The target is Ribonuclease VapC, possibly a single domain of it.

Target sequence: MIVLDTSALLDFLIGRPQKPRLLSRIAEDADLHAPHLIDVEALHALGRLVRTGVVSPERAAEARADAGSLTITRYPLGAMADRVWALRDNLSAYGASFVALAEALAAPLVTCDRRLARVSRHYVDVEAF

Starting binder sequence: SALAKNFRITKKALEKNPFDEEFAKKVVDKGLENIKEAGELTEPVEKQFRLIIKILLEFLRAQ

The two are predicted to dock like this:
């Protein structure tokens, strides 16, 4: 059981930069969890990668289709809103949502965002890639 | 899990011959058969196994 954040989802789907340890980690734990927020955040981030020329529109369309083949249990944020609010001095609401879910599930947070990883380690087990 | 076990077996095989499409198809089909024989094959598990191997091959072919 792991909580997957948006950075790890996109790095897994796009494969640039290549992260073979992340691929293995996700393949070895098929029990993936995230807030529903991950879907909106992934679309926003992917859209930016296309607009800045980092990812082709074709590669982005493929990544979106591939995301549909990845089984992620999704959670509504309403139940965690108080905890997200309590974390507001140290984490964005986005980062806090992933941390709050990882706390609630007693599961590690898997991320490729080093700044999120550094802060999140005060609250949960973090696996940074 | 049978998915994780067969990912490792499939990865090791594909590392030796990442560009042969027919070999890759055979190795993936064998992995799915093994997951089925373990009683763990569902439509979501099959989709996820196929996706993970697709991404693995993209990684191997880019090296």
């Amino acid at each position: 059981m792991i909580v997957l954040d948006t950075s790890a989802l996109l790095d897994f789907l796009i494969g640039r930069p290549q992260k073979p340890r992340l691929l293995s980690r996700i393949a070895e734990d098929a029990d993936l969890h995230a807030p529903h927020l991950i879907d909106v955040e992934a679309l926003h981030a992917l859209g930016r990668l296309v607009r800045t020329g980092v990812v082709s529109p074709e590669r982005a369309a493929e990544a979106r289709a591939d995301a549909g083949s990845l089984t992620i249990t999704r959670y509504p944020l309403g139940a965690m809103a108080d905890r997200v609010w309590a974390l507001r001095d140290n984490l964005s609401a986005y980062g806090a949502s992933f941390v709050a879910l990882a706390e609630a599930l007693a599961a590690p947070l898997v991320t490729c965002d080093r700044r999120l990883a550094r802060v999140s380690r005060h609250y949960v087990d973090v696996e940074a890639f | 899990s049978a998915l994780a076990k067969n990912f490792r077996i499939t990865k090791k095989a594909l590392e030796k011959n990442p560009f042969d499409e027919e070999f890759a198809k055979k190795v993936v089909d064998k992995g799915l058969e093994n997951i089925k024989e373990a009683g763990e094959l569902t439509e979501p598990v099959e989709k996820q196994f196929r996706l993970i191997i697709k991404i693995l091959l993209e990684f191997l072919r880019a090296q």

Structures and outcomes alike are computed here, not measured: they are plausible predictions from a structural model, and none has been verified.

Start on the binder's first helix, at Lys11, which in the starting design, our first parent, makes only slight contact with the target's Ser24. What happens if the candidate carries Lys11Arg, keeping the positive charge but changing the group that bears it?

Result: the candidate ranks about level with the parent, which stays in place. Arg11 now forms a hydrogen bond with the target's Ser24, and elsewhere the backbones of binder Gln48 and target Ser69 pair up. These extra contacts bring no clear predicted gain, and the contacts alone don't say why.

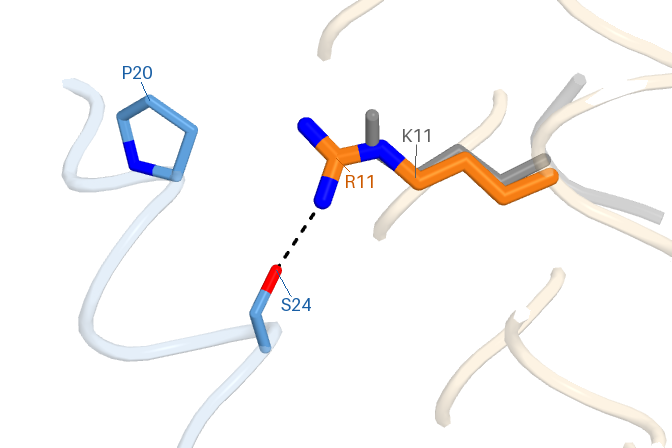
Lys11Arg beside the target's Pro20 and Ser24, with the old side chain in gray, the new one in orange and target residues in blue. In every panel, a dashed line is a polar contact in that particular model; some don't hold up in repeat predictions, and the text doesn't count them.

Now move to the binder's third helix. Glu58 forms a salt bridge with the target's Arg59 but also sits near Glu62, a like charge. What does Glu58Arg do, reversing the binder's charge at this spot?

Result: the candidate ranks far higher and becomes the new parent. The pairing flips: Arg58 forms a salt bridge with the target's Glu62 and now has Arg59 as its like-charged neighbor. One attraction and one repulsion are exchanged for another, so a favorable match to Glu62 is a likely part of the gain, but the contact list doesn't explain its size.

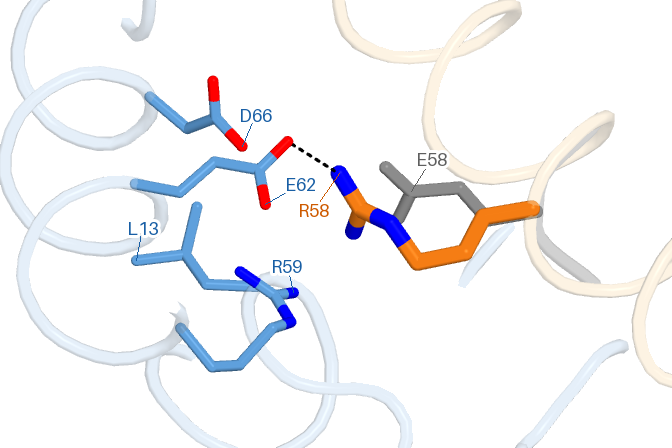
Glu58Arg, shown with the target's Leu13, Arg59, Glu62 and Asp66.

Stay at the same position. Would an aromatic side chain serve as well as a charged one? The next candidate carries Arg58Tyr.

Result: the predicted effect is strongly negative, and the parent keeps Arg58. Tyr58 has only a faint contact with the target's Arg59, and the salt bridge to Glu62 is gone. Binder Lys54 gains contact with Glu62, but that doesn't rescue the ranking. The likely reason is that neutral tyrosine cannot replace arginine's charge opposite Glu62.

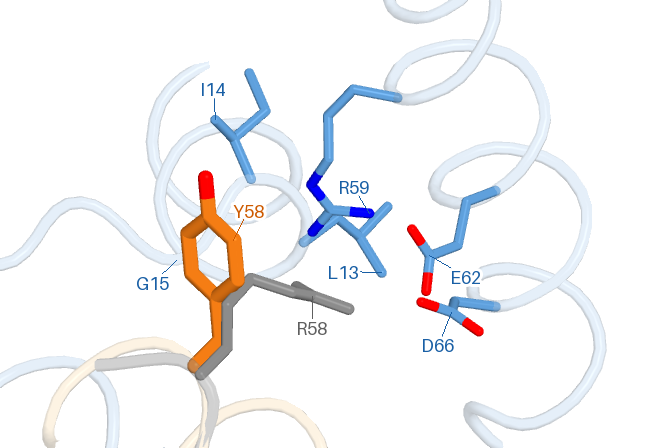
Arg58Tyr, shown with the target's Leu13, Ile14, Gly15, Arg59, Glu62 and Asp66.

Two residues back on the same helix, Leu56 rests against the target's Leu23, one nonpolar side chain on another. What if it becomes shorter and partly polar, through Leu56Thr?

Result: the candidate ranks lower, so Leu56 stays. Thr56 keeps only a marginal contact with the target's Leu23. Binder Gln48 gains contact with Ala30, while binder Phe7 loses Ser24. A plausible reason is that the smaller side chain fills less of the space beside Leu23.

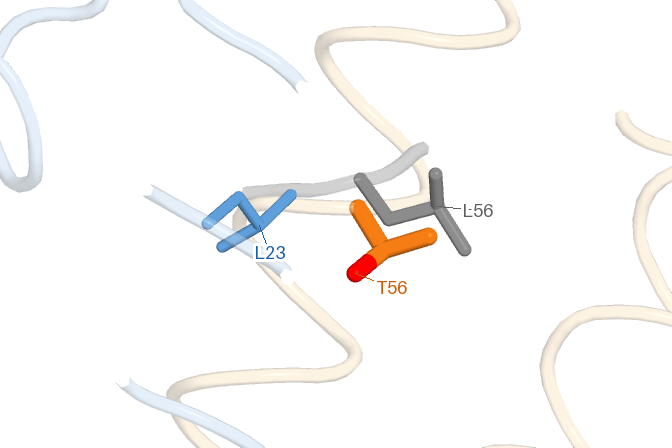
Leu56Thr beside the target's Leu23.

Perhaps polarity is the issue there. Does Leu56Val, which is smaller than leucine but still nonpolar, fare differently?

Result: the modelled interface deteriorates badly, and the parent is unchanged. Val56 still touches the target's Leu23, though Phe7 again loses Ser24. Being nonpolar is evidently not enough in the model; valine's smaller size may be part of the problem, but the contacts don't show why it falls further than threonine.

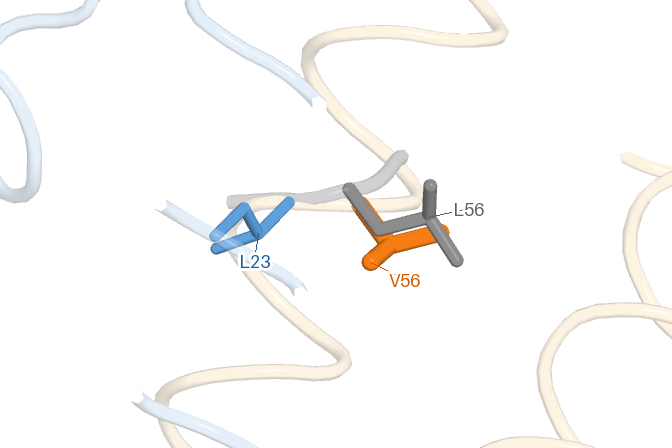
Leu56Val beside the target's Leu23.

Lys54, also on the third helix, forms salt bridges with two acidic target residues, Glu62 and Asp66. Can arginine do the same job? The candidate is Lys54Arg.

Result: it ranks lower, and lysine remains. Arg54 keeps the salt bridge with the target's Asp66 but loses the one with Glu62. Binder Ile55 picks up contact with Leu13, without restoring the ranking. The charge is the same, so the lost pairing is the likelier cost.

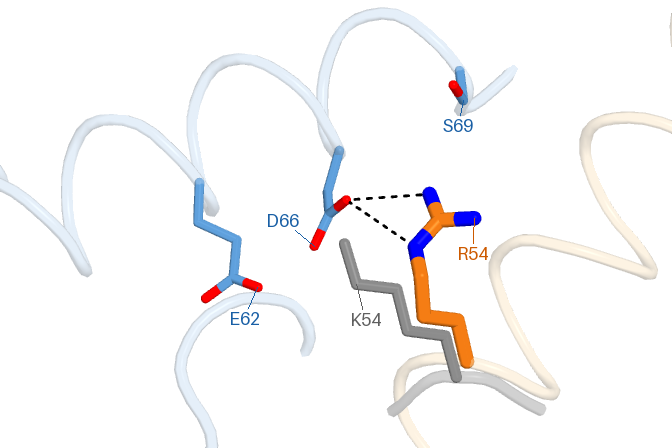
Lys54Arg, shown with the target's Glu62, Asp66 and Ser69.

Back to the first helix, near the binder's start. Leu3 makes only light contact with the target's Ala27. What does a longer, charged side chain do here, in Leu3Lys?

Result: the predicted effect is negative, and Leu3 is retained. Lys3 rests against the target's Ala30, while binder Phe7 loses its contact with Ser24. Lysine's charge finds no opposite partner in the listed contacts, which may be why the new contact doesn't pay.

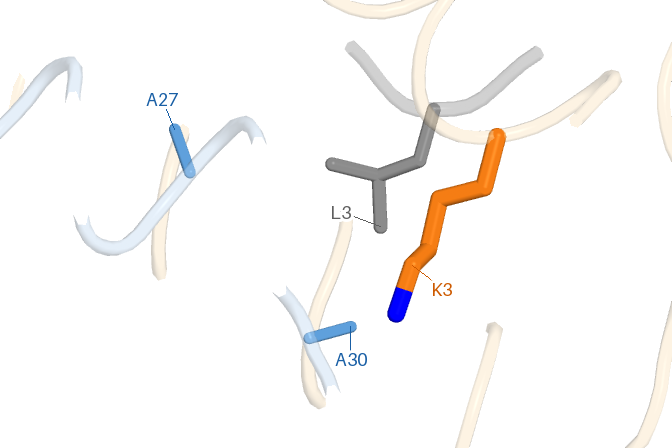
Leu3Lys, shown with the target's Ala27 and Ala30.

Next door, Ala4 sits against the target's Glu28. Would a polar side chain able to form hydrogen bonds be an advantage? The candidate carries Ala4Asn.

Result: it ranks far lower, and alanine stays. Asn4 does form a hydrogen bond to the backbone of the target's Glu28 and keeps its contact with that residue. Binder Phe59 also gains Gly15, but Phe7 loses Ser24. The added polarity may suit this close-set position poorly, and the hydrogen bond doesn't make up for it.

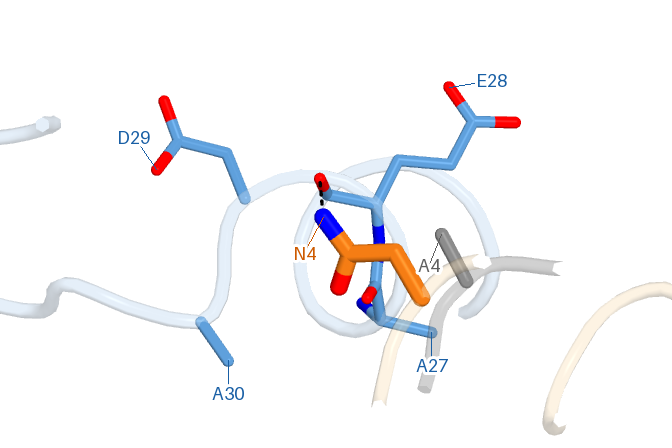
Ala4Asn, shown with the target's Ala27, Glu28, Asp29 and Ala30.

Phe7, on the same helix, touches the target's Ser24 and Ala27. Does it need to be aromatic, or will another nonpolar residue do? Try Phe7Ile.

Result: the modelled interface deteriorates sharply, and Phe7 is kept. Ile7 retains the target's Ala27 but not Ser24. Around it, binder Ala4 loses Glu28 and Gln48 trades Leu70 for Thr71, with a hydrogen bond, while Phe59 gains Leu23. Isoleucine is smaller and lacks the aromatic ring, so it probably covers too little here.

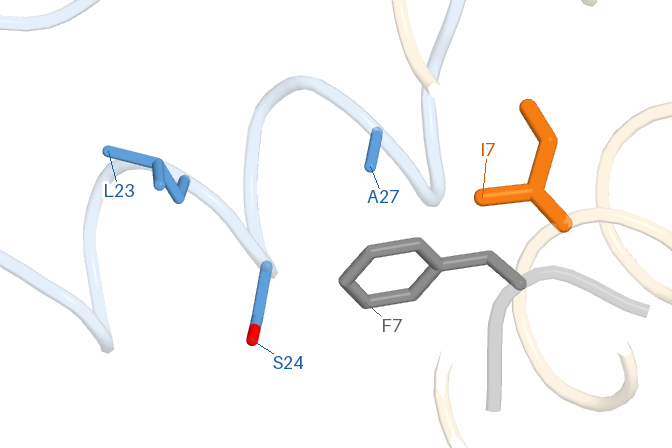
Phe7Ile, shown with the target's Leu23, Ser24 and Ala27.

Near the end of the third helix, Phe59 lies against the target's Gln18. If isoleucine replaces this aromatic residue too, what follows? The candidate is Phe59Ile.

Result: it ranks higher and becomes the new parent. Ile59 leaves the target's Gln18 for Gly15 and Pro17, and binder Leu51 gains contact with Phe12. A compact nonpolar side chain may suit this stretch of the target better than a bulky ring.

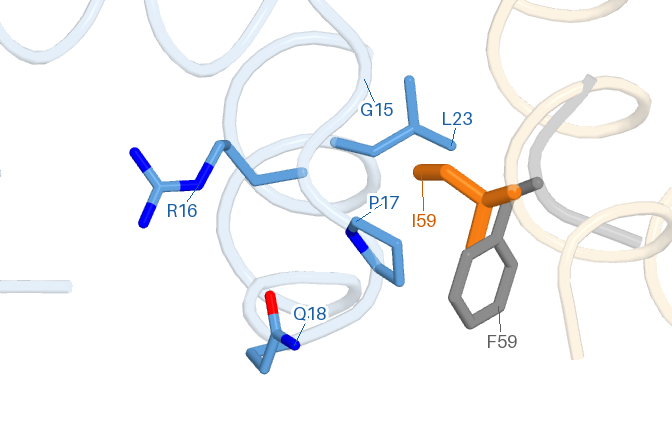
Phe59Ile, shown with the target's Gly15, Arg16, Pro17, Gln18 and Leu23.

With that parent in hand, return to Ala4 beside the target's Glu28. What does a modest nonpolar enlargement do, in Ala4Val?

Result: no clear change; the candidate ranks about level and the parent stays. Val4 keeps the contact with the target's Glu28, which also gains contact with binder Phe7 and a salt bridge with Arg8. Against that, Phe7 loses Leu23, and both Leu51 and Ile52 lose Phe12. Gains near Glu28 and losses among nonpolar contacts may roughly cancel.

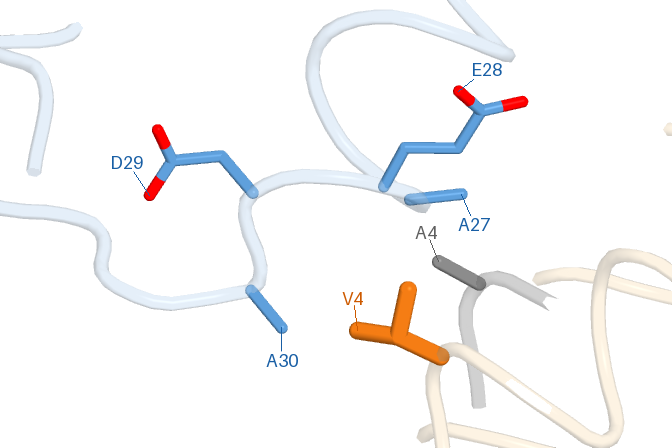
Ala4Val, shown with the target's Ala27, Glu28, Asp29 and Ala30.

Leu56 still faces the target's Leu23. Suppose the side chain keeps its size and nonpolar character, and only its branching changes: Leu56Ile?

Result: the predicted effect is strongly negative, and leucine stays. The model doesn't settle on a confident placement of the binder, so there are no new contacts to interpret. Since isoleucine matches leucine in size, shape is a reasonable suspect: like threonine and valine, it branches right next to the backbone.

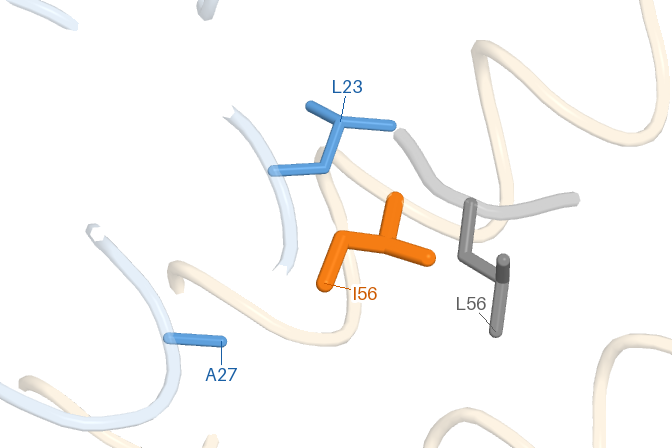
Leu56Ile, shown with the target's Leu23 and Ala27.

Phe7 now touches the target's Leu23, Ser24 and Ala27. What if its ring is removed altogether and a small polar group put in its place, with Phe7Ser?

Result: the candidate ranks far lower, and the parent keeps its phenylalanine. Again the predicted placement is too uncertain to read contacts from. Serine offers little nonpolar surface to Leu23 and Ala27, which probably accounts for much of the damage.

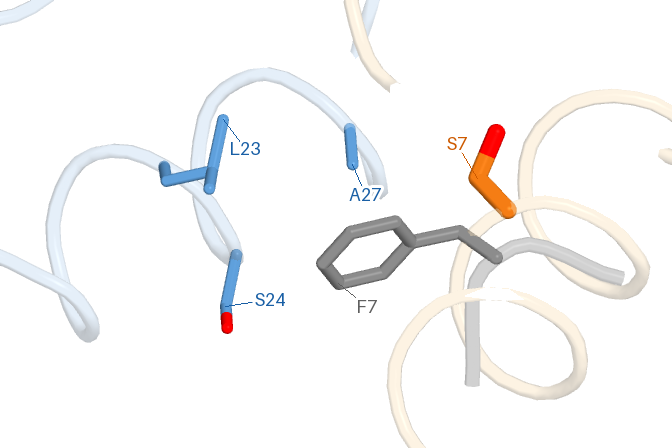
Phe7Ser, shown with the target's Leu23, Ser24 and Ala27.

Since Ala4 sits against an acidic target residue, Glu28, does a positive charge help there? The candidate carries Ala4Arg.

Result: it ranks lower, and Ala4 remains. Arg4 still touches the target's Glu28, but no salt bridge appears. Elsewhere, binder Leu51 loses Phe12 and Arg58 loses its contact with Arg59. A large, charged side chain seems a poor exchange for alanine when its charge goes unpaired.

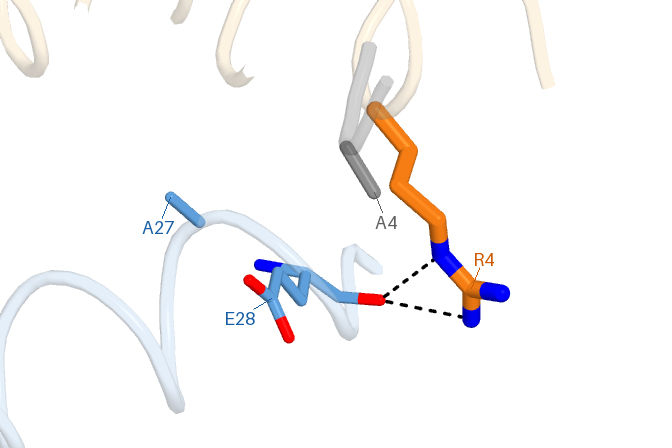
Ala4Arg, shown with the target's Ala27 and Glu28.

Residue 59 has changed since Lys54 was last examined. Does Lys54Arg behave differently in this new setting?

Result: no, the candidate ranks lower once more, and the parent holds. Lys54 touches the target's Glu62 and forms salt bridges with both Glu62 and Asp66; Arg54 keeps only the Asp66 salt bridge. The same loss in both settings strengthens the inference that pairing with Glu62 matters.

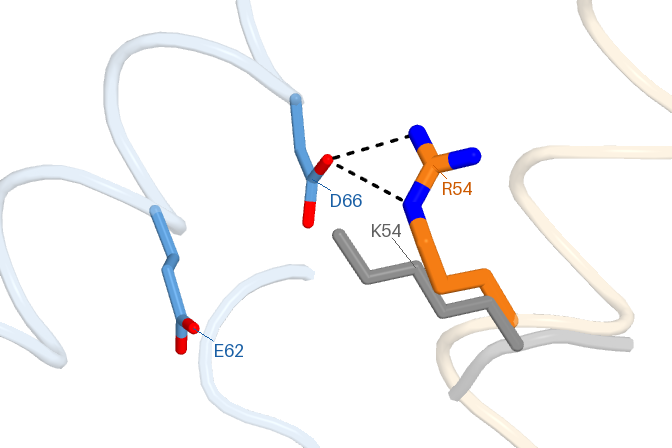
Lys54Arg in the later parent, shown with the target's Glu62 and Asp66.

Midway along the interface side of the third helix, Ile52 touches the target's Phe12, Leu23 and Ala27. What does a larger, aromatic side chain do here, in Ile52Phe?

Result: the modelled interface improves, and the candidate becomes the new parent. Phe52 keeps the target's Phe12 and Ala27, gives up Leu23, and adds Ile26 and Leu70. Other contacts shift: Arg8 gains Glu28, Ile59 gains Gln18, and the backbone of Arg58 forms a hydrogen bond to Gln18. Phe7 loses Ser24, Leu51 loses Phe12, and Arg58 loses contact with Arg59. The larger side chain's reach across nonpolar residues is the likeliest benefit.

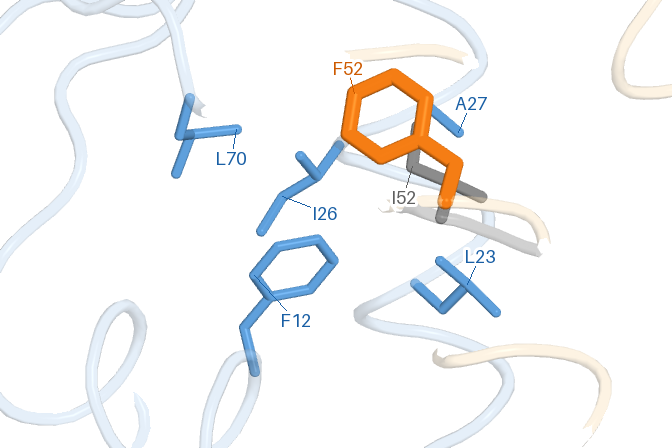
Ile52Phe, shown with the target's Phe12, Leu23, Ile26, Ala27 and Leu70.

Finally, Ile55 touches the target's Phe12 and Leu23. Does the exact nonpolar shape matter here, if the candidate carries Ile55Leu?

Result: hardly at all; it ranks about level, and Ile55 stays. Leu55 keeps both target contacts, while binder Phe7 exchanges Leu23 for Glu28. The two side chains are equal in size and both nonpolar, which probably explains the tie.

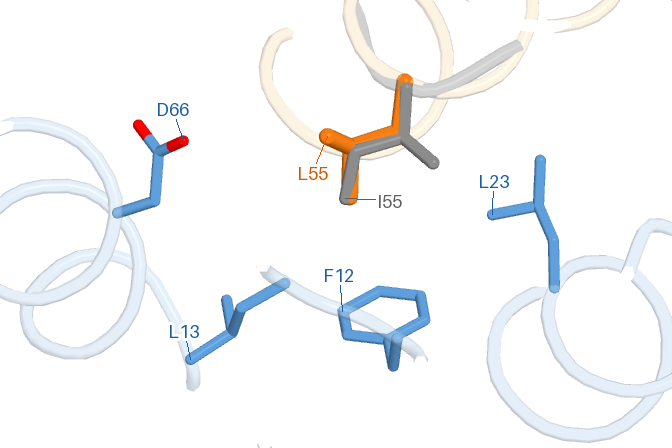
Ile55Leu, shown with the target's Phe12, Leu13, Leu23 and Asp66.

The overall best is therefore the parent carrying Glu58Arg + Phe59Ile + Ile52Phe, predicted to rank far higher than the starting design.

Final binder sequence: SALAKNFRITKKALEKNPFDEEFAKKVVDKGLENIKEAGELTEPVEKQFRLFIKILLRILRAQ

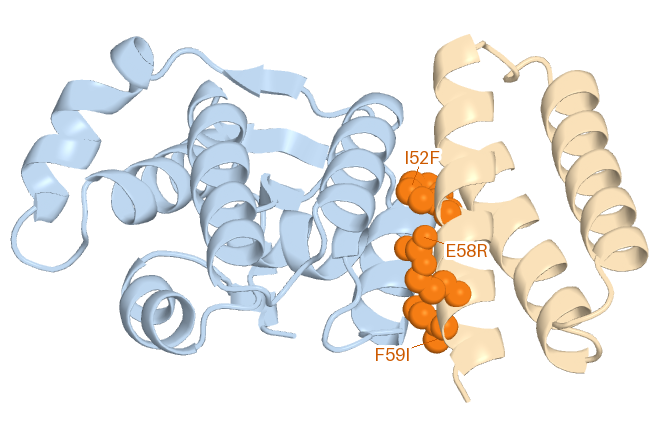
The whole final complex, with the target in pale blue, the binder in pale orange and the side chains that differ from the start as orange spheres.

What, then, does this target want from a binder? The predictions favor a nonpolar core flanked by well-placed positive charge. On the binder's first helix, position 7 calls for phenylalanine against the target's Leu23 and Ala27; both isoleucine and serine cost heavily. Position 4 favors something small and nonpolar beside Glu28: alanine and valine rank alike, while asparagine and arginine lose ground. Leucine is preferred to lysine at position 3, and position 11 accepts either lysine or arginine.

On the third helix, position 52 gains from phenylalanine, which spans Phe12, Ile26, Ala27 and Leu70. Position 55 accepts isoleucine or leucine against Phe12 and Leu23. Position 56 is stricter: leucine outranks threonine, valine and isoleucine, so a nonpolar character alone is not sufficient. Position 59 favors isoleucine over phenylalanine, a reminder that bigger is not always better.

For charge, the predictions favor arginine at 58, facing Glu62, over glutamate or tyrosine, and lysine at 54, reaching both Glu62 and Asp66, over arginine. Binder residues Lys47, Gln48 and Leu51 also line the modelled interface, around Asp66, Ser69, Leu70 and Thr71, but no substitution tests them, so their importance remains open.

What should be avoided is trimming Phe7, reshaping Leu56, or adding polar or charged groups at position 4 merely because a new contact looks possible. A hydrogen bond gained there, or at position 11, brings no predicted improvement by itself.